User: The target is a thioredoxin family protein from Actinomycetes.

Target sequence: MAVDSQMVELGTPAPDFTLPSVTTGEQVSLKDFDDAPALLVVFLSNHCPYVRHLESQLGTVTANLARVGLATVAISSNDVINYPEDAPERLVDQIGRAGFVFPYLYDASQEAARAYRAACTPDFFLYDRGRLLAYRGAMRSGGSP

Starting binder sequence: MYSDEERRRREELASEGLFRLFYGGPPEEATEEERARPRRAIRSLRENMGDKYDEVLDIFADL

Computed backbone of the complex, before any changes:
Amino acid sequence: MAVDSQMVELGTPAPDFTLPSVTTGEQVSLKDFDDAPALLVVFLSNHCPYVRHLESQLGTVTANLARVGLATVAISSNDVINYPEDAPERLVDQIGRAGFVFPYLYDASQEAARAYRAACTPDFFLYDRGRLLAYRGAMRSGGSP
Amino acid sequence: MYSDEERRRREELASEGLFRLFYGGPPEEATEEERARPRRAIRSLRENMGDKYDEVLDIFADL
Repeated sequence: MAVDSQMVELGTPAPDFTLPSVTTGEQVSLKDFDDAPALLVVFLSNHCPYVRHLESQLGTVTANLARVGLATVAISSNDVINYPEDAPERLVDQIGRAGFVFPYLYDASQEAARAYRAACTPDFFLYDRGRLLAYRGAMRSGGSP
Repeated sequence: MYSDEERRRREELASEGLFRLFYGGPPEEATEEERARPRRAIRSLRENMGDKYDEVLDIFADL
């Protein structure tokens, strides 16, 4: 039987993180978003063709959401040895190309990806005011990427 | 401000937009469970977003 890679249930608290922004080098934590009434956490990469197809739309949508208070934070967790296109400098290129206005964080240790149980890019997690999971864009899978 | 009926329609459009963004595919091909999840997510934003909720609906509905 297929392994359930979508094991994060709705209502699960957002895992904490403290990670450097690829643009500023400053550490950004989950608590920095405490004033946002809802929070979109998205795992992205620069190399992924699915991300590349949607990235301009994502930039526009998240900028519009930010104007009304729904904050976004993105995290890249890919191993840069295997995916050199996902090095922090290449993520900065992606920000400029796609018009991202949200913080884009680098998870070098992959601790955030493991805690969120992020399985792919893009992988979207929408959190409510209490930082309980309201929606996960998860695919049912037979255990294969 | 949307009336209750108009808001329900905008909620459905917004749930379809959320689905497209998150899954990258047409909601018409989704199962009922897959369509129900974005509907619940959109409605859960109402209490969180307050007077900005209708704007959030419009942002997702345009996707």

Model: All structures and binding effects here are computed rather than measured, so they may be mistaken.

User: The first design puts tyrosine in place of the binder's Asn48 and isoleucine in place of its Lys52. Asn48, in helix 2, touches target Asp128 and hydrogen-bonds to the Arg129 backbone; Lys52, in helix 3, touches target Val68. How would you describe the predicted impact on binding?

Model: Strongly negative, most likely. No reliable bound arrangement emerges, so contacts cannot explain it. The starting design remains the parent, the best so far.

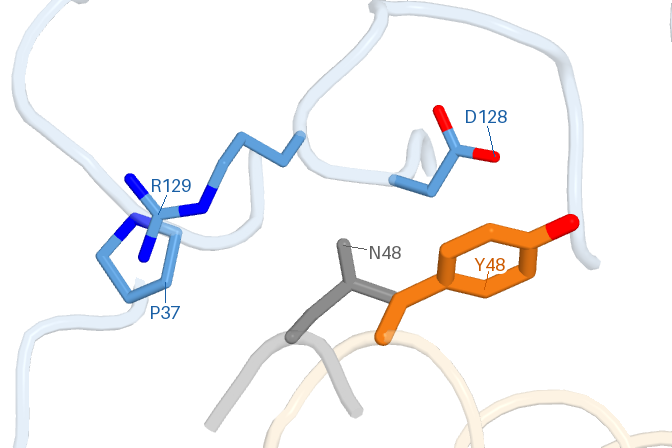
Tyrosine in place of Asn48 near target Pro37, Asp128 and Arg129, with the old side chain gray, the new one orange and target residues blue. Dashes in these pictures mark polar contacts in a single prediction; only those that persist from model to model count as bonds in the text.

User: What's the predicted verdict on alanine in place of Arg37 and Pro38, arginine in place of Lys52 and valine in place of Ile59? The first two touch target Tyr135, Lys52 touches Val68, and Ile59, in helix 3, meets Asn64 and Leu65.

Model: Indifferent: no real change is expected, and the parent stays. All four positions keep those partners, and Arg52 adds a hydrogen bond to the target's Arg67 backbone. Smaller side chains seem sufficient at 37, 38 and 59.

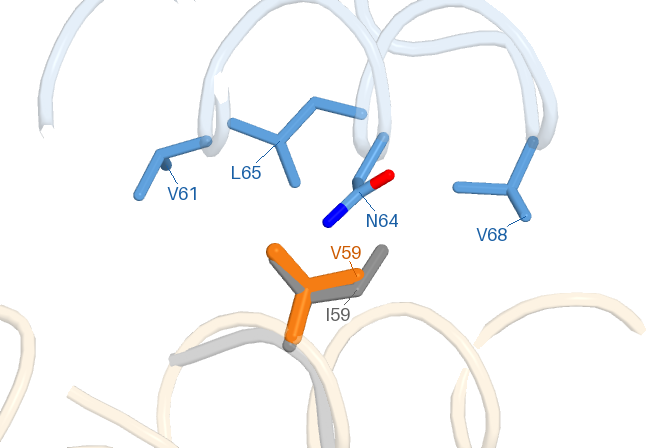
Valine in place of Ile59, with target Val61, Asn64, Leu65 and Val68.

User: How would modelled binding shift with alanine in place of Glu5 and histidine in place of Tyr23, both in helix 1? Glu5 has no lasting contact; Tyr23 lies against target Gly137, Ala138 and Met139, hydrogen-bonding to the Ala138 backbone.

Model: It would probably strengthen, and this design becomes the parent. His23 keeps Gly137 and hydrogen-bonds to target Tyr135, while binder Phe22 gains target Leu126. Ala5 stays off the interface, so the compact polar ring is the likelier cause, though it is not tested alone.

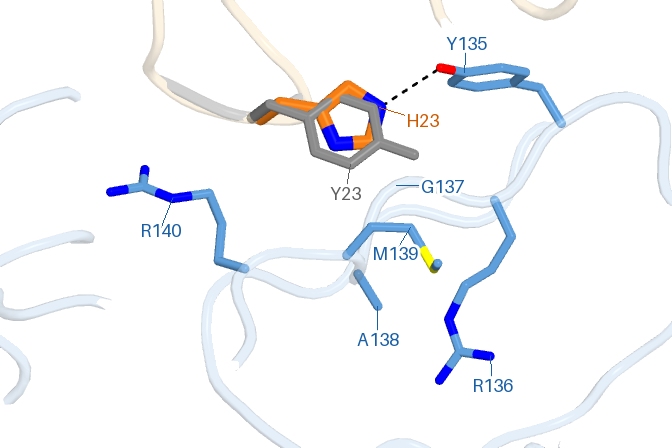
Histidine in place of Tyr23, with target Tyr135 through Arg140.

User: Take asparagine in place of Leu21, tryptophan in place of Pro38, isoleucine in place of Glu55 and tyrosine in place of Val56. The old residues touch target Phe124, Tyr135, Val68 and, faintly, Leu65 and Val68, respectively. Is this predicted to be deleterious?

Model: Yes, severely so in the model, which cannot place the binder with confidence. Two large new rings might crowd the interface, but no contacts confirm that.

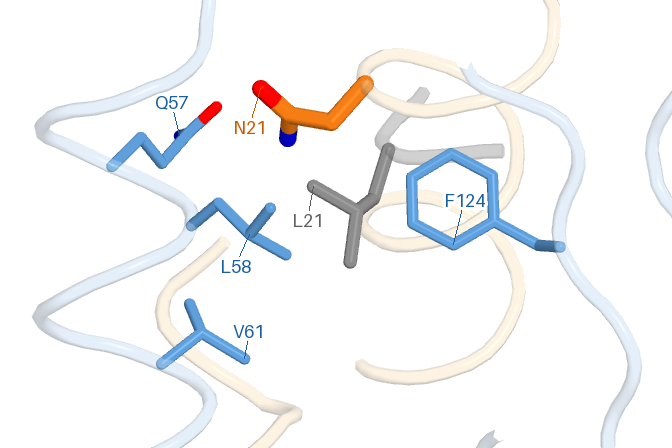
Asparagine in place of Leu21, overlaid on the earlier design's pose, with target Gln57, Leu58, Val61 and Phe124.

User: Is a design with leucine in place of Phe22 and asparagine in place of Ile59 predicted to bind more poorly than the parent? Phe22 nestles among target Leu40, Phe124, Leu126, Tyr135 and Gly137; Ile59 touches Asn64 and Leu65.

Model: Yes, it is a much poorer binder in the prediction. Leu22 retains only Phe124 and Tyr135. Asn59 hydrogen-bonds to Asn64 but sets a polar amide against Leu65. Both replacements plausibly sacrifice hydrophobic packing.

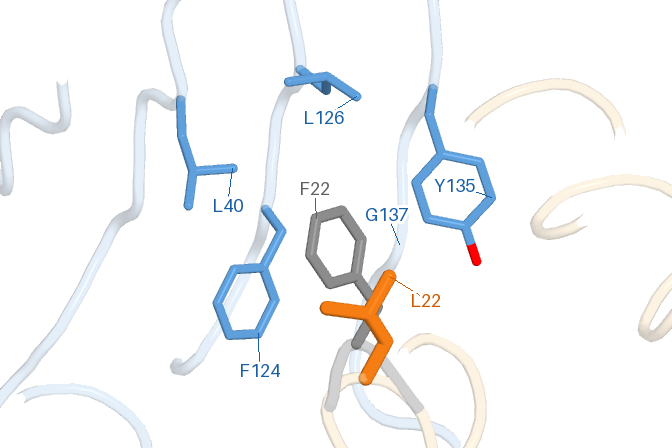
Leucine in place of Phe22, with target Leu40, Phe124, Leu126, Tyr135 and Gly137.

User: Now try alanine in place of Leu18, tyrosine in place of Phe22, arginine in place of His23 and leucine in place of Phe60. Leu18 and His23 contact target Tyr135, Phe22 fills its hydrophobic pocket, and Phe60 touches Leu65. What is the expected impact?

Model: Very negative, most likely. Ala18 loses contact and Leu60 only grazes the target. Tyr22 abandons Leu40, Leu126 and Tyr135 and hydrogen-bonds to the target backbone instead, while Arg23 puts positive charge beside target Arg140. Lost packing and repulsion may both contribute.

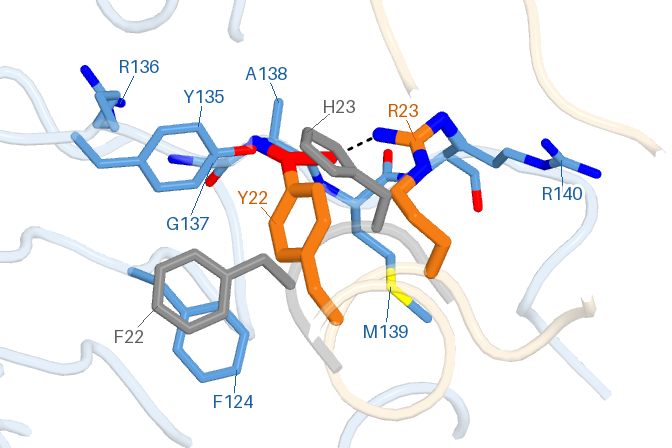
Tyrosine in place of Phe22 and arginine in place of His23, with target Phe124 and Tyr135 through Arg140.

User: What's the computed verdict on asparagine in place of His23, serine in place of Asn48, arginine in place of Lys52 and valine in place of Leu63? His23 bonds to target Tyr135, Asn48 to Arg129; Lys52 touches Val68, and the terminal Leu63 touches Gln57 and Val61.

Model: Indifferent: predicted binding holds, and the parent is kept. Asn23 and Ser48 preserve those hydrogen bonds, suggesting that other small polar groups can serve. Arg52 still meets Val68, though Val63 hardly reaches its partners.

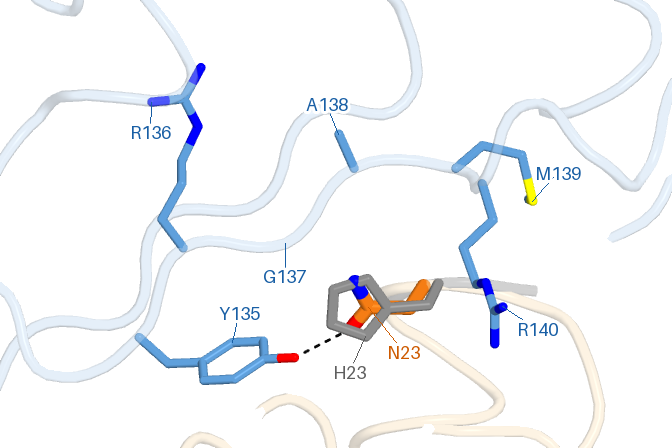
Asparagine in place of His23, with target Tyr135 through Arg140.

User: How would predicted binding shift with glutamine in place of Phe22, methionine in place of Arg37, tryptophan in place of Ala41 and tyrosine in place of Met49? Phe22 occupies the pocket, Arg37 and Ala41 touch target Tyr135, and Met49 touches Pro37 and Leu70.

Model: It would likely weaken greatly. Met37 keeps Tyr135, and Trp41 and Tyr49 find additional partners. However, Gln22 holds only Tyr135 and Gly137, and binder His23 loses both. A polar amide probably suits the oily pocket badly, though the bulky replacements may also interfere.

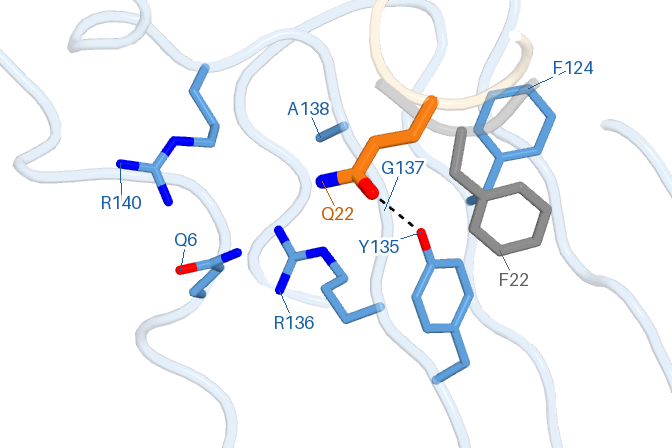
Glutamine in place of Phe22, with target Phe124, Tyr135, Gly137 and their neighbors.

User: Is methionine in place of Phe22, with valine in place of Glu55, expected to be deleterious? Phe22 reaches target Leu40 and Leu126 in the pocket, and Glu55 rests on Val68.

Model: Yes, deleterious by prediction. Met22 keeps Phe124, Tyr135 and Gly137 but misses both leucines, while Val55 still touches Val68. Thinner pocket packing could be responsible, but so could valine, which favors helices less than glutamate does.

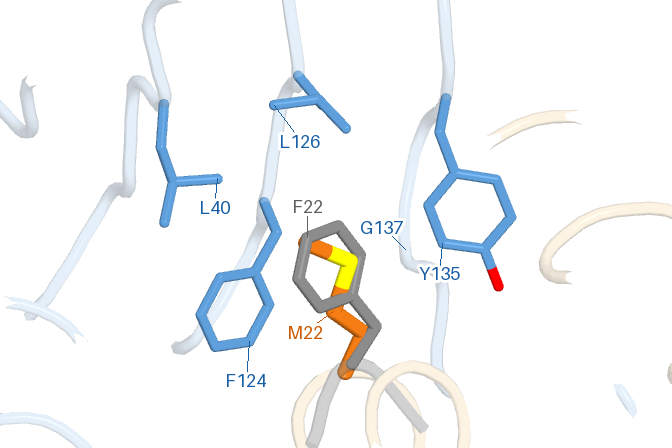
Methionine in place of Phe22, with target Leu40, Phe124, Leu126, Tyr135 and Gly137.

User: Does phenylalanine in place of Leu45, with methionine in place of Ile59, make a poorer predicted binder? Leu45, in helix 2, touches target Leu126; Ile59 touches Asn64 and Leu65.

Model: Yes, a poorer one in the model. Phe45 adds target Ala38, Tyr127, Asp128 and Ala134, and Met59 adds Val68. These gains do not explain the result; perhaps the larger groups fit awkwardly.

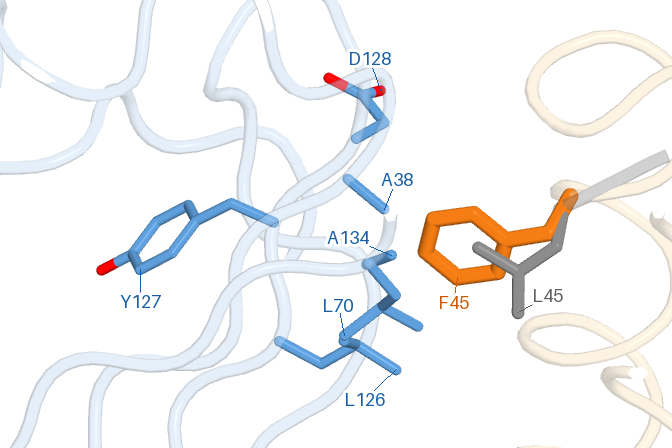
Phenylalanine in place of Leu45, with target Ala38, Leu70, Leu126 through Asp128, and Ala134.

User: How would you describe the predicted impact of alanine in place of both Pro38, which touches target Tyr135, and Ile59, which touches Asn64 and Leu65?

Model: Negligible, most likely, so the parent stands. The alanines keep Tyr135 and Leu65, respectively, and binder Val56 also settles against Leu65, possibly making up for the lost bulk.

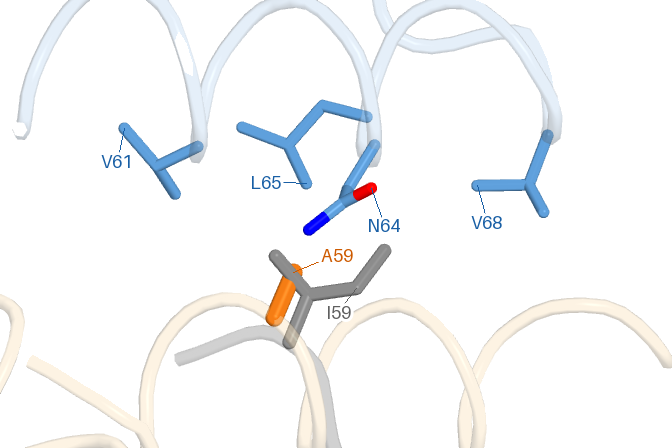
Alanine in place of Ile59, with target Val61, Asn64, Leu65 and Val68.

User: What's the modelled verdict on tyrosine in place of Phe22 and glutamate in place of Asn48? Phe22 sits in the pocket; Asn48 touches target Asp128 and bonds to the Arg129 backbone.

Model: Unfavorable: much weaker binding is predicted. Tyr22 again leaves Leu40, Leu126 and Tyr135, perhaps because its hydroxyl resists burial, and binder His23 loses its bond to Tyr135. Glu48 forms a salt bridge with Arg129 but also approaches the negatively charged Asp128.

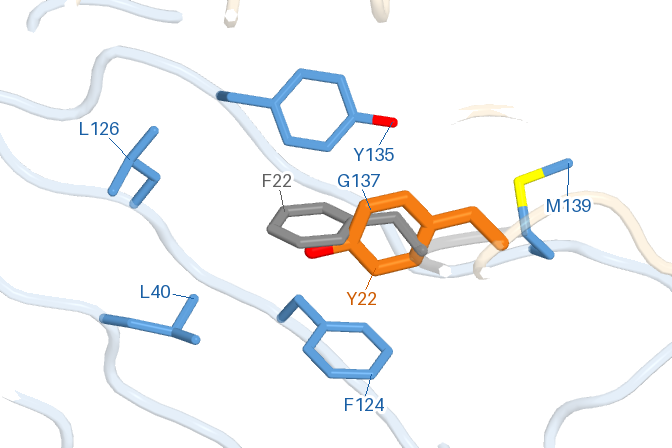
Tyrosine in place of Phe22, with target Leu40, Phe124, Leu126, Tyr135, Gly137 and Met139.

User: How would computed binding shift with methionine in place of Leu45, which touches target Leu126, and tryptophan in place of Ile59, which touches Asn64 and Leu65?

Model: It would likely weaken. Met45 trades Leu126 for the charged Asp128, and Trp59 finds no new partners despite its size. Leucine may simply fit position 45 best, though both designs changing it also enlarge residue 59.

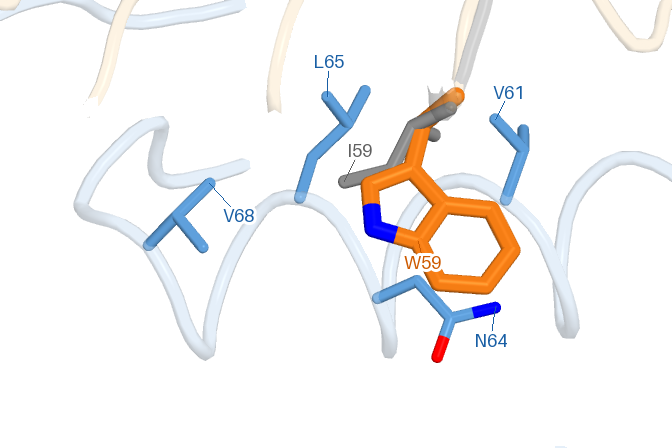
Tryptophan in place of Ile59, with target Val61, Asn64, Leu65 and Val68.

User: Consider methionine in place of Phe22, alanine in place of Gly25 and Pro38, and serine in place of Asn48. Phe22 fills the pocket, Gly25 lies in a loop without steady contact, Pro38 touches target Tyr135, and Asn48 meets Asp128 and Arg129. Is this predicted to be deleterious?

Model: No, it is predicted to be advantageous, and it becomes the parent. Met22 keeps Phe124, Tyr135 and Gly137 and adds a backbone hydrogen bond with target Ala138. Ala25 touches target Arg140, which binder Glu29 now hydrogen-bonds. Ser48 holds Arg129, while Ala38 only brushes Tyr135. Methionine at 22 appeared earlier in a weaker predicted binder, so the loop's new hold on Arg140 may matter, but no replacement is isolated.

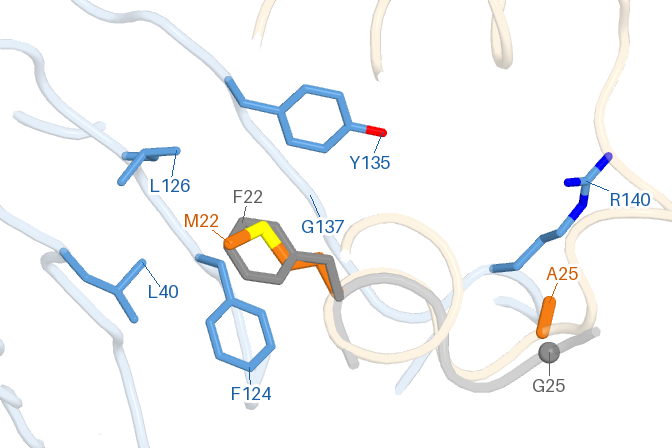
Methionine in place of Phe22 and alanine in place of Gly25, with target Phe124, Tyr135, Gly137 and Arg140.

User: Is the predicted binder poorer with phenylalanine in place of His23, leucine in place of Ala38, asparagine in place of Ser48 and alanine in place of Leu63? His23 now bonds to target Tyr135, Ala138 and Arg140; Ala38 brushes Tyr135, Ser48 holds Arg129, and Leu63 touches Gln57 and Val61.

Model: Yes, poorer by prediction. Leu38 packs against Tyr135 and Asn48 keeps Arg129, but Ala63 makes little contact and Phe23 merely touches target Ala138. Its ring cannot hydrogen-bond as histidine's does, a plausible cause.

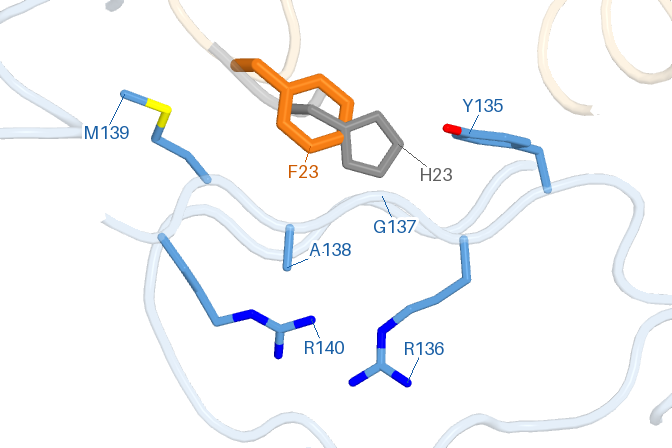
Phenylalanine in place of His23, with target Tyr135 through Arg140.

User: What impact is expected from tyrosine in place of Leu21, isoleucine in place of Ala30, leucine in place of Ser48 and isoleucine in place of Phe60? Leu21 skims target Leu54, Gln57, Val61 and Phe124, Ala30 skims Arg140, Ser48 bonds to Arg129, and Phe60 touches Leu65.

Model: Sharply negative, most likely. The model finds no convincing complex, leaving the cause unclear, although both designs with a larger, less polar residue at 48 have ended this way.

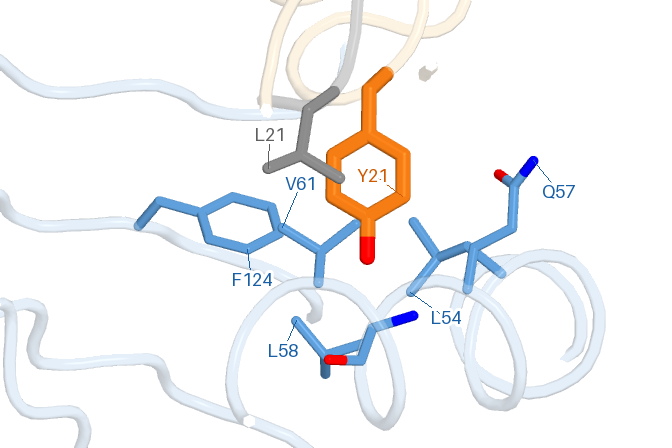
Tyrosine in place of Leu21, with target Leu54, Gln57, Leu58, Val61 and Phe124.

User: What's the predicted verdict on phenylalanine in place of both Met22 and Ala38, arginine in place of Glu34 and glutamine in place of Met49? Met22 occupies the pocket, Ala38 brushes target Tyr135, Glu34 forms a salt bridge with Arg140, and Met49 touches Pro37, Gly69 and Leu70.

Model: Unfavorable: far weaker modelled binding. Phe22 regains Leu40 and Leu126, and Phe38 touches Tyr135. But Arg34 loses the salt bridge, binder Glu29 releases Arg140, and Gln49 keeps only Pro37. Those losses may outweigh the fuller pocket.

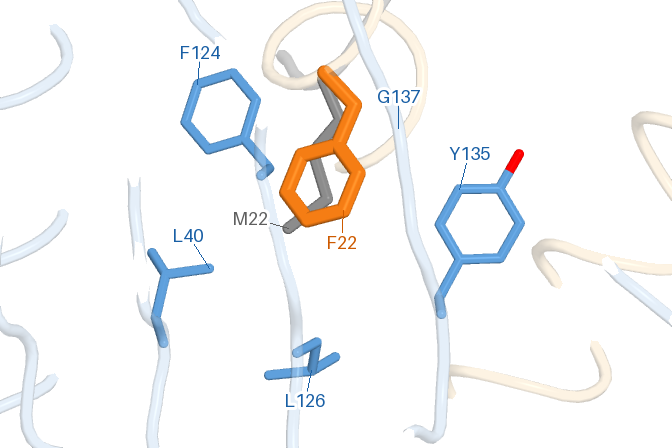
Phenylalanine in place of Met22, with target Leu40, Phe124, Leu126, Tyr135 and Gly137.

User: How would predicted binding shift with phenylalanine in place of Leu18, isoleucine in place of Leu21, aspartate in place of Glu34 and leucine in place of Glu55? Leu18 touches target Tyr135, Leu21 skims Gln57 and its surroundings, Glu34 pairs with Arg140, and Glu55 touches Val68.

Model: It would probably not shift, so the parent remains. Phe18 adds target Leu126, Ile21 meets Gln57, and Leu55 keeps Val68. The shorter Asp34 loses Arg140, and binder His23 loses its bond to Tyr135. Either the new packing compensates or neither link is essential.

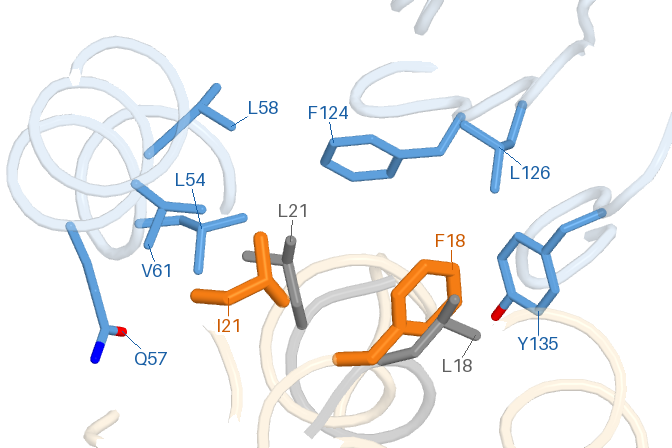
Isoleucine in place of Leu21 and phenylalanine in place of Leu18, with target Gln57, Phe124, Leu126 and Tyr135.

User: Which design is best overall?

Model: The current parent, carrying Ala5, Met22, His23, Ala25, Ala38 and Ser48. Its interface is modelled with confidence, and it is predicted to bind far better than the start.

Final sequence: MYSDAERRRREELASEGLFRLMHGAPPEEATEEERARARRAIRSLRESMGDKYDEVLDIFADL

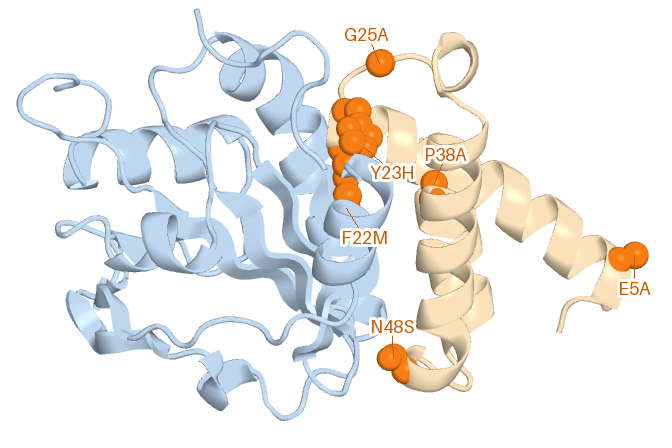
The whole final complex, with the target pale blue, the binder pale orange and side chains that differ from the start as orange spheres.

User: What does this target want from a binder?

Model: The predictions favor hydrophobic cover over the target's strands: methionine or phenylalanine at binder position 22 against Phe124, Tyr135 and Gly137, leucine or phenylalanine at 18 and alanine at 41 against Tyr135, and leucine at 45 against Leu126. Binder Met49 and Phe60 extend that cover to target Leu70 and Leu65, while a modest nonpolar residue suffices at 59.

At the edges, they favor compact hydrogen bonders: histidine or asparagine at 23 for target Tyr135, and serine or asparagine at 48 for the Arg129 backbone. The best design also engages target Arg140 through Ala25, Glu29 and Glu34.

They disfavor tyrosine, glutamine or leucine at 22, arginine or phenylalanine at 23, arginine at 34, and larger side chains at 45, 48 and 59. Every replacement came in combination with others, so each of these preferences is an inference.